Designing a nanobody against a phage head closure protein

How can a binder cover a surface on which greasy and polar side chains lie side by side? The phage head closure protein from Myroides, represented here by what may be a single domain, poses this problem. Its site consists of strands carrying valine, leucine and isoleucine among serine, histidine and lysine, bordered by loops and short helices. Burying the nonpolar groups is favorable, but any polar group buried with them needs a partner to replace the water it loses.

Target sequence: MAVRKPYIGQMDRKIKILKVVNSKDRVGQEKSIIEVYSEPWAKLHSDFGSEDIDMAVMSSVSRVYVIRWRSDIERDGFKMLIEDCGVRYNVVSVSQLGRRSHLILKCVNEQ

Starting nanobody: EVQLVESGGGVVQPGGSLRLSCVASRILSGVFTMAWYRQTPGNQRDWLATILSSEFIDYADSVKGRFTVSRDNAKNTVYLQMNSLRPEDTALYYCRDEDTGYWGQGTLVTVSS

All structures and binding effects described here come from computational prediction, and none has been measured in a laboratory. Numbering runs sequentially along each chain, without an antibody numbering scheme. Target residues are always labelled as such, and all others belong to the binder.

In the starting model, CDR1 places I27 against target V57 and V31 against target F48, M58 and V61, while T33 hydrogen bonds to target S95 and K106. In CDR2, L52 and F56 lie on the strands and meet target H45, and D58 sits by target L97 and G98. D99 in CDR3 forms a salt bridge with target K106. Each candidate is made from, and compared with, the best design so far, called the parent sequence.

T33G/L52I is predicted to make the binder bind much worse. In the parent, T33 supplies its hydrogen bonds and touches target I104, while L52 rests on target H45 and I104. Glycine removes the side chain at 33, and isoleucine moves the branch at 52 closer to the backbone. Both could loosen the cover over target I104, although the model finds no reliable placement to confirm it. The parent stays.

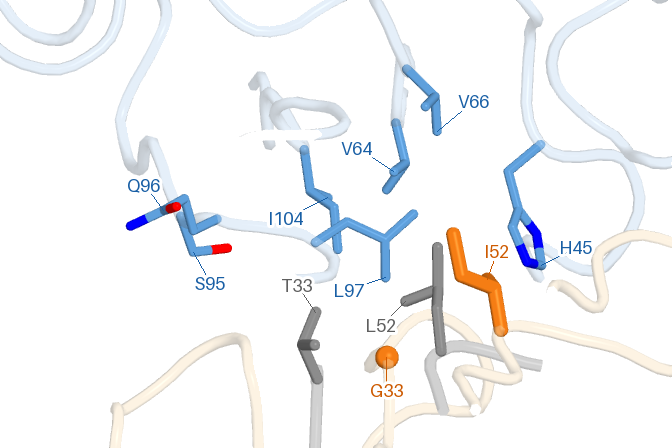
T33G/L52I near target H45, S95 and I104, with old side chains gray, new ones orange and target residues blue. In every panel, a dashed line is a polar contact in that particular model; the discussion ignores those that don't recur across predictions.

The sequence containing L28I/S29D is expected to bind more loosely. These CDR1 positions are peripheral: L28 has no stable target contact, and S29 only grazes target E51. An aspartate near that glutamate may be repelled, but the candidate's placement is too uncertain to tell. It is dropped.

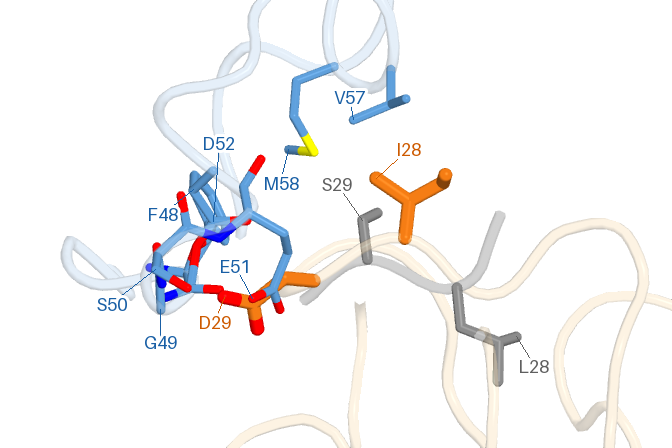
L28I/S29D laid onto the parent's pose near target E51 and D52.

I27F/F56V/E98Y is a probable large impairment in the model. The parent's F56 spreads across target I8, H45, V66 and L97, an area valine is too small to cover. The candidate also enlarges I27 against target V57 and E98 near target S95. No dependable complex emerges, and the lost ring is only one plausible cause. The parent is kept.

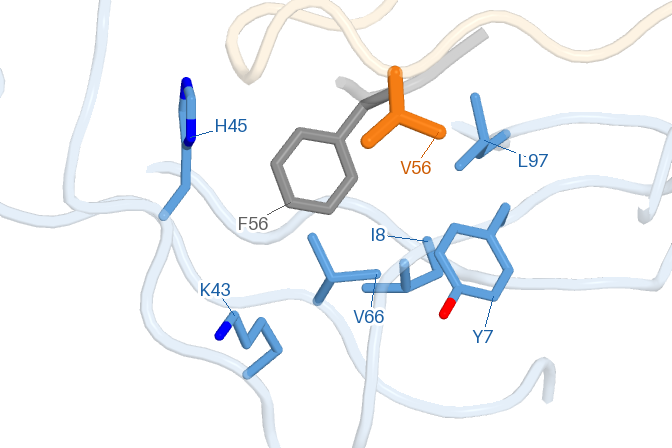
F56V laid onto the parent's pose among target I8, H45, V66 and L97.

For V31I/D58E, predicted binding is higher. Each substitution adds one carbon while keeping the chemistry. I31 retains the contacts with target F48 and V61 and the backbone hydrogen bond to target K106, though it loses target M58. E58 gives up target P6, stays against target L97 and G98, and gains a hydrogen bond to target S101. The longer reach of glutamate may help, but the two changes are not tested separately. This candidate becomes the parent sequence.

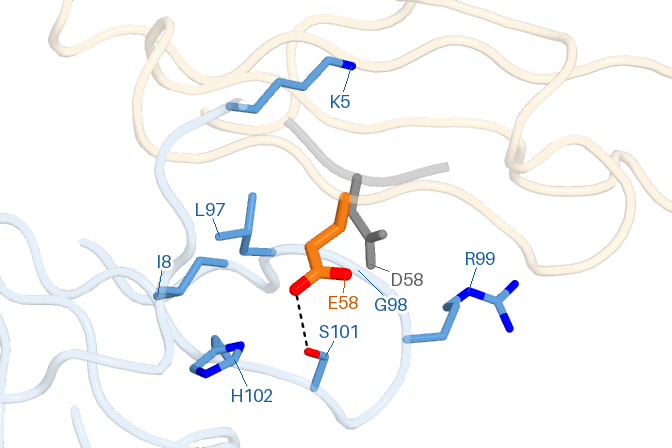
D58E beside target L97, G98 and S101.

L28D/S54N/E55M is predicted to make binding worse. D28 now brushes target M58, N54 trades a faint contact with target D47 for one with target P6, and M55 stays loosely near target Y7 and I8, as glutamate did, while also skimming target P6. Such marginal contacts do not explain the decline. None of these substitutions is kept.

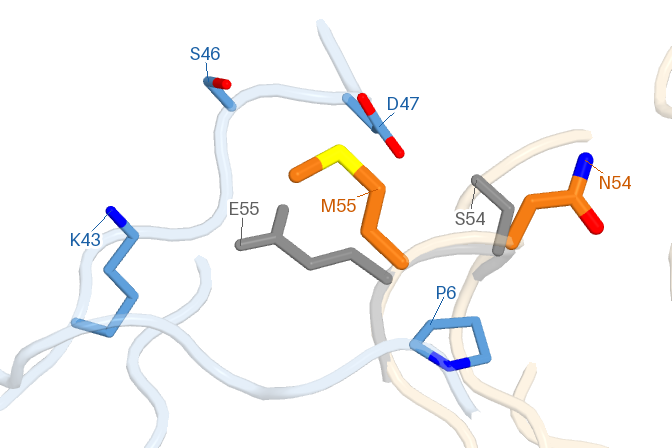
S54N/E55M near target P6, K43 and D47.

The sequence containing L52M/S54R/F56Y binds more loosely in the prediction. M52 keeps target H45 and I104 and extends to target V64 and K106, while R54 hardly reaches target E51 and D52. However, the binder shifts, and Y56 holds only target H45, losing target I8, K43, V66 and L97. E58 also loses its bond to target S101. New hydrogen bonds from CDR3 to target S95 apparently do not compensate. The tyrosine hydroxyl may be awkward in a largely nonpolar patch, and the parent stands.

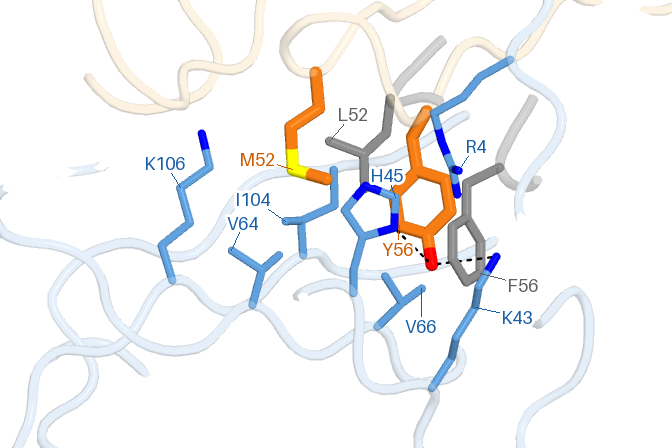
L52M/F56Y among target H45, V64, V66 and I104.

I31Y/S53M is, by prediction, a severe impairment. I31 sits against target F48 and V61, and S53 lies at the edge of target H45 and D47. Both replacements are considerably larger, so crowding is a reasonable guess, though the modelled arrangement is unreliable. The candidate is set aside.

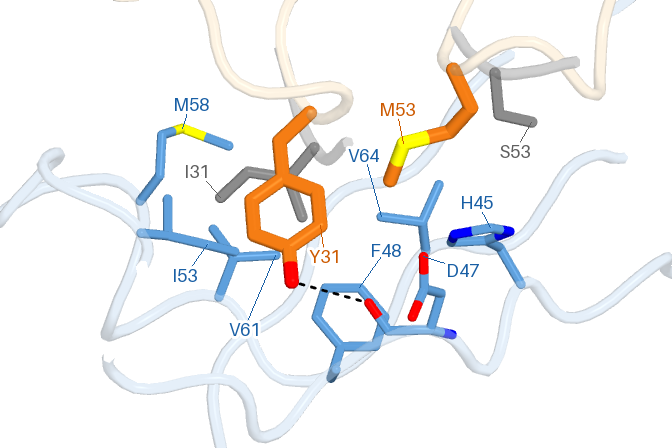
I31Y/S53M near target H45, D47, F48 and V61.

For S54V/E55L, computed binding is lower. The parent's S54 lightly touches target D47, and E55 lightly touches target Y7 and I8. The binder shifts, and neither replacement finds a lasting contact. Nonpolar side chains offer little when they bury nothing, which may be the case here. The parent is unchanged.

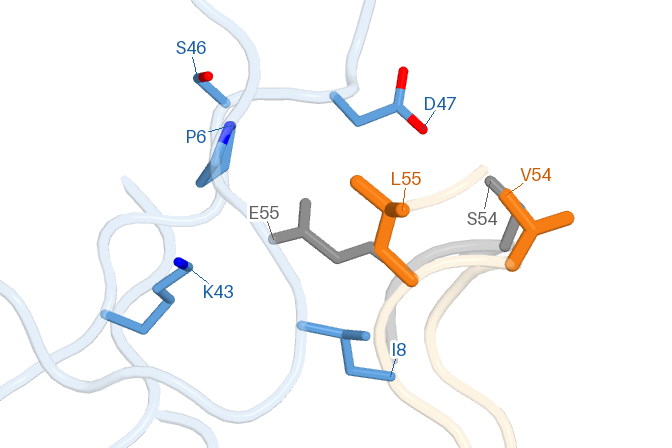
S54V/E55L near target I8, K43 and D47.

G30S/L52W is predicted to make the binder bind far worse. G30 lies just off target H45 and F48, and L52 fits against target H45 and I104. Tryptophan may be too bulky for that space, while serine restricts the backbone more than glycine does. The model cannot settle on a complex, and neither change is retained.

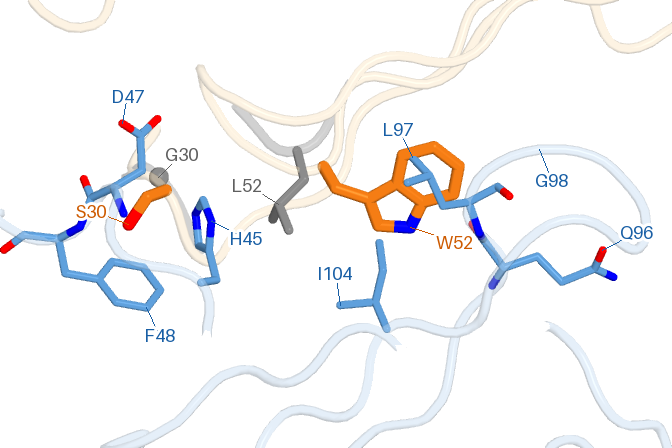
G30S/L52W laid onto the parent's pose near target H45, F48 and I104.

The sequence containing S53D/D99E is expected to bind much more loosely. Glutamate preserves the charge with which D99 pairs with target K106, but its extra length could spoil the geometry. S53D meanwhile puts a negative charge near target D47. With no trustworthy placement, either explanation remains possible. The parent carries on.

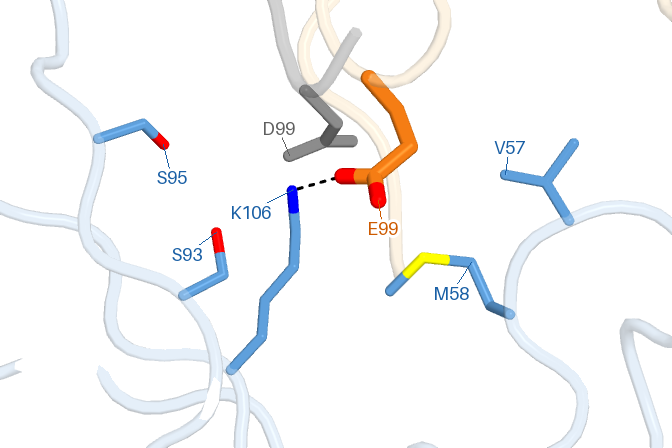
D99E near target S93, S95 and K106.

G30S/I31A is a probable impairment according to the model. S30 skims target H45 and F48 just as glycine did. A31 keeps the backbone bond to target K106 and still touches target F48, but no longer reaches target V61. This suggests that the backbone bond is not enough and that side chain bulk matters too, although S30 may contribute. The parent retains G30 and I31.

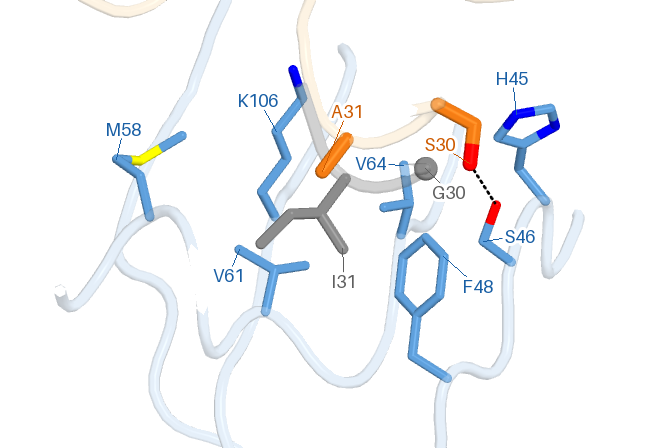
G30S/I31A near target F48, V61 and K106.

For F56M/D99Q, predicted binding is far lower. Methionine replaces the flat ring lying on target I8, K43, H45, V66 and L97 with a flexible chain, and glutamine removes the charge that pairs with target K106. Either loss could be costly, and the candidate yields no credible pose. It is discarded.

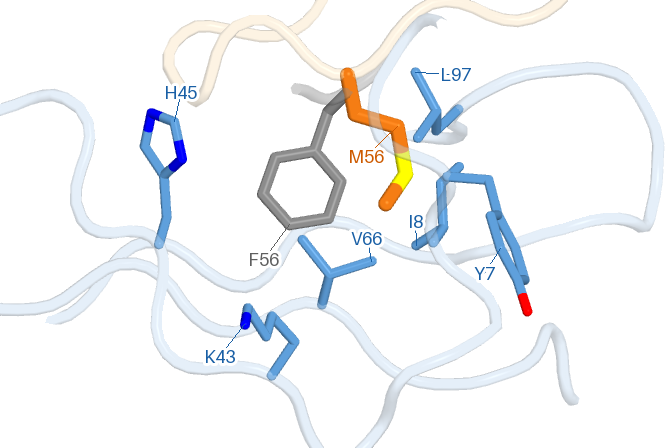
F56M laid onto the parent's pose among target K43, H45, V66 and L97.

L28N/S29W/F32S is predicted to make the binder bind better. N28 comes lightly against target A56 and S60, and S32 grazes target K106 as phenylalanine did. W29 has no stable target contact, so the hydrogen bond that the parent's S29 makes to target D52 is lost. These changes do not account for the gain directly. The neighboring T33, however, now rests on target S95 and regains its hydrogen bond to it, so CDR1 may be better seated. All three substitutions enter the parent sequence.

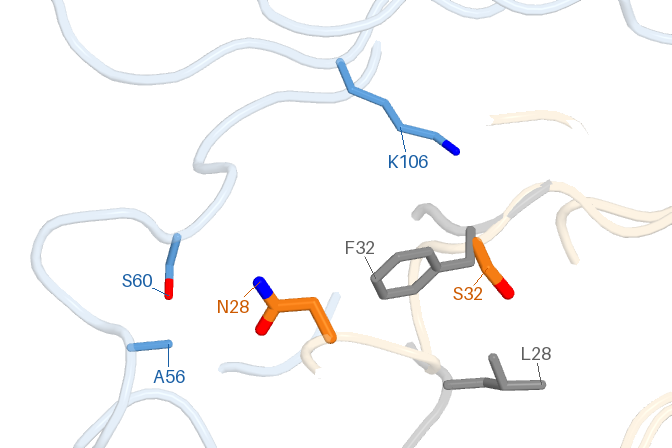
L28N/F32S near target A56, S60 and K106, with the old binder laid onto the new pose.

The sequence containing T33P/L52W binds far more loosely in the prediction. Proline removes the hydroxyl and backbone NH of T33, which sits against target S95 and I104. Tryptophan again replaces L52, which in this parent touches target H45, F48 and I104. A distorted backbone or crowding could explain why no convincing complex forms. The parent is retained.

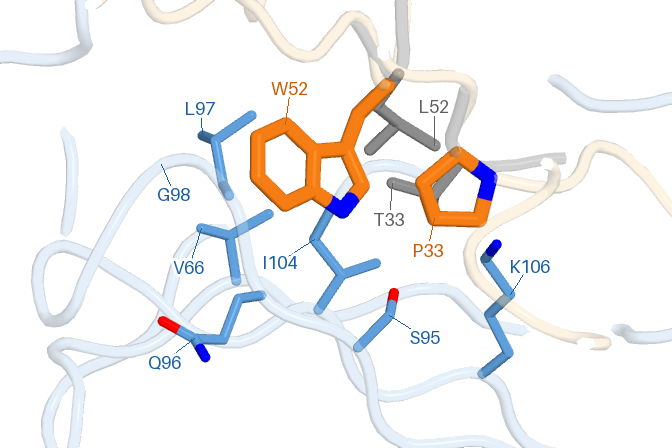
T33P/L52W laid onto the parent's pose near target S95, I104 and K106.

I31P/L52K is a probable impairment in the calculation. The binder moves to a different pose, with P31 out of steady contact and K52 against target Y37, away from the original site. Proline may disturb the loop that bonds to target K106, and lysine brings a charge to a spot where leucine covered target I104. Neither is carried forward.

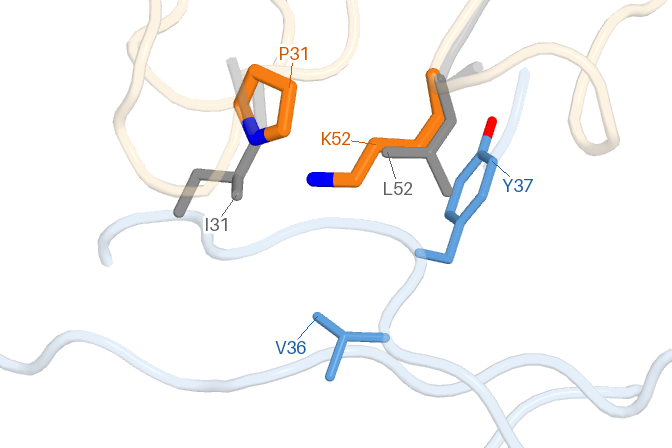
I31P/L52K with target V36 and Y37, the old binder laid onto the new pose.

For F56H/Y59M, expected binding is much lower. Y59 has no persistent target contact, whereas F56 lies on target P6, K43, H45, V66 and L97. Histidine keeps a ring, but a smaller and more polar one, which plausibly suits this patch less well. The placement is uncertain, and an indirect effect of Y59M cannot be excluded. The parent stays.

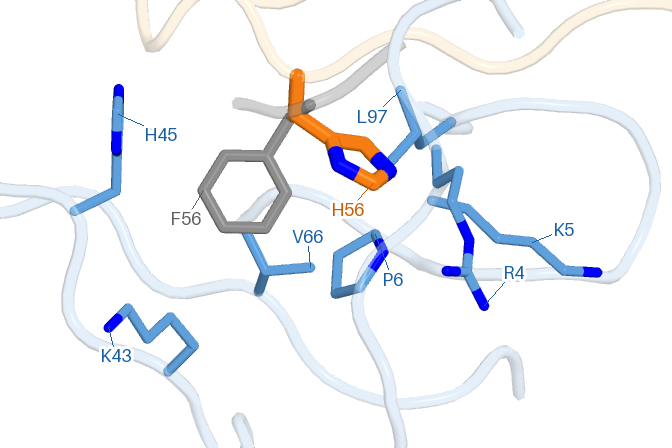
F56H laid onto the parent's pose among target K43, H45, V66 and L97.

T33V/S54P is predicted to make the binder bind better. Valine has nearly the shape of threonine, with a methyl in place of the hydroxyl. It gives up the hydrogen bonds to target S95 and K106 but stays against target S95 and I104, suggesting that the branched shape, absent in glycine and proline, matters more than the hydroxyl. P54, like the serine before it, makes no steady contact, though it may stiffen CDR2. As the binder shifts, I31 gains side chain contact with target V64 and K106, T50 hydrogen bonds to the backbone of target G98, and D99 loses its bond to target S93. Both substitutions are kept and share the credit.

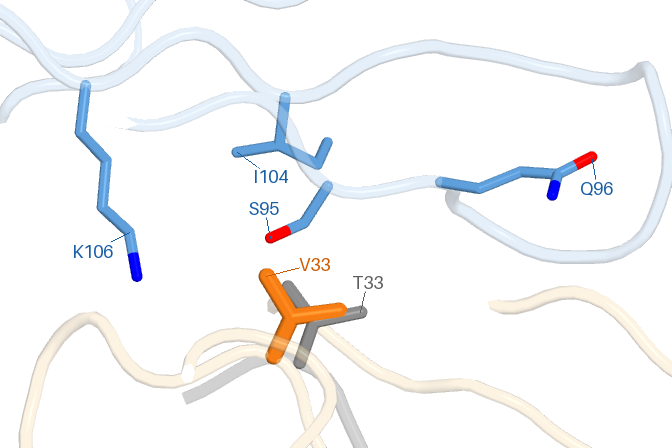
T33V beside target S95, I104 and K106.

This candidate is the best design overall, carrying L28N/S29W/V31I/F32S/T33V/S54P/D58E. It is predicted to bind far better than the starting nanobody, with moderate confidence in the modelled interface.

Final nanobody: EVQLVESGGGVVQPGGSLRLSCVASRINWGISVMAWYRQTPGNQRDWLATILSPEFIEYADSVKGRFTVSRDNAKNTVYLQMNSLRPEDTALYYCRDEDTGYWGQGTLVTVSS

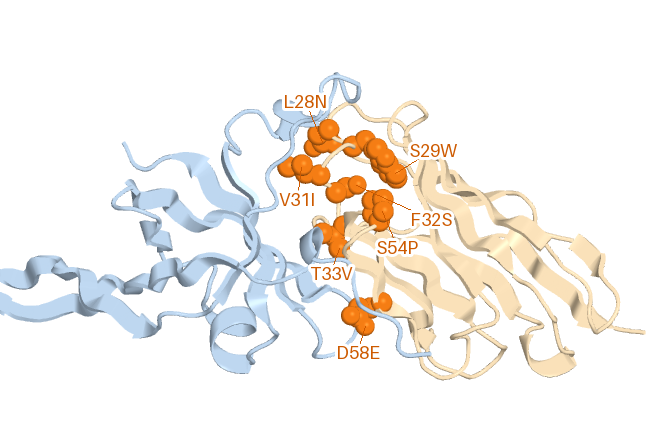
The final complex, with the target pale blue, the binder pale orange and side chains that differ from the start as orange spheres.

For this target, the predictions favor closely fitted nonpolar side chains with a few well placed polar partners. Because every candidate combines substitutions, the preference at any one position is an inference. The core appears to need a medium aliphatic residue such as I31 against target F48, V61 and V64, a small branched one such as V33 against target S95 and I104, leucine at 52 against target H45 and I104, and phenylalanine at 56 over target K43, V66 and L97. Around it, I27 covers target V57, and W47 and T50 meet the target's L97 to R99 segment. The favored polar contacts are E58 to target S101, and both D99 and the backbone of residue 31 to target K106.

The predictions disfavor every tested combination that replaces L52, F56 or D99, even conservatively, as well as those with alanine, tyrosine or proline at 31, or glycine or proline at 33. Acidic substitutions near target D47 and E51 also deserve caution. Peripheral positions 28, 29, 32 and 54 leave more room for change, but their predicted benefit seems to depend on how they position the core against the target.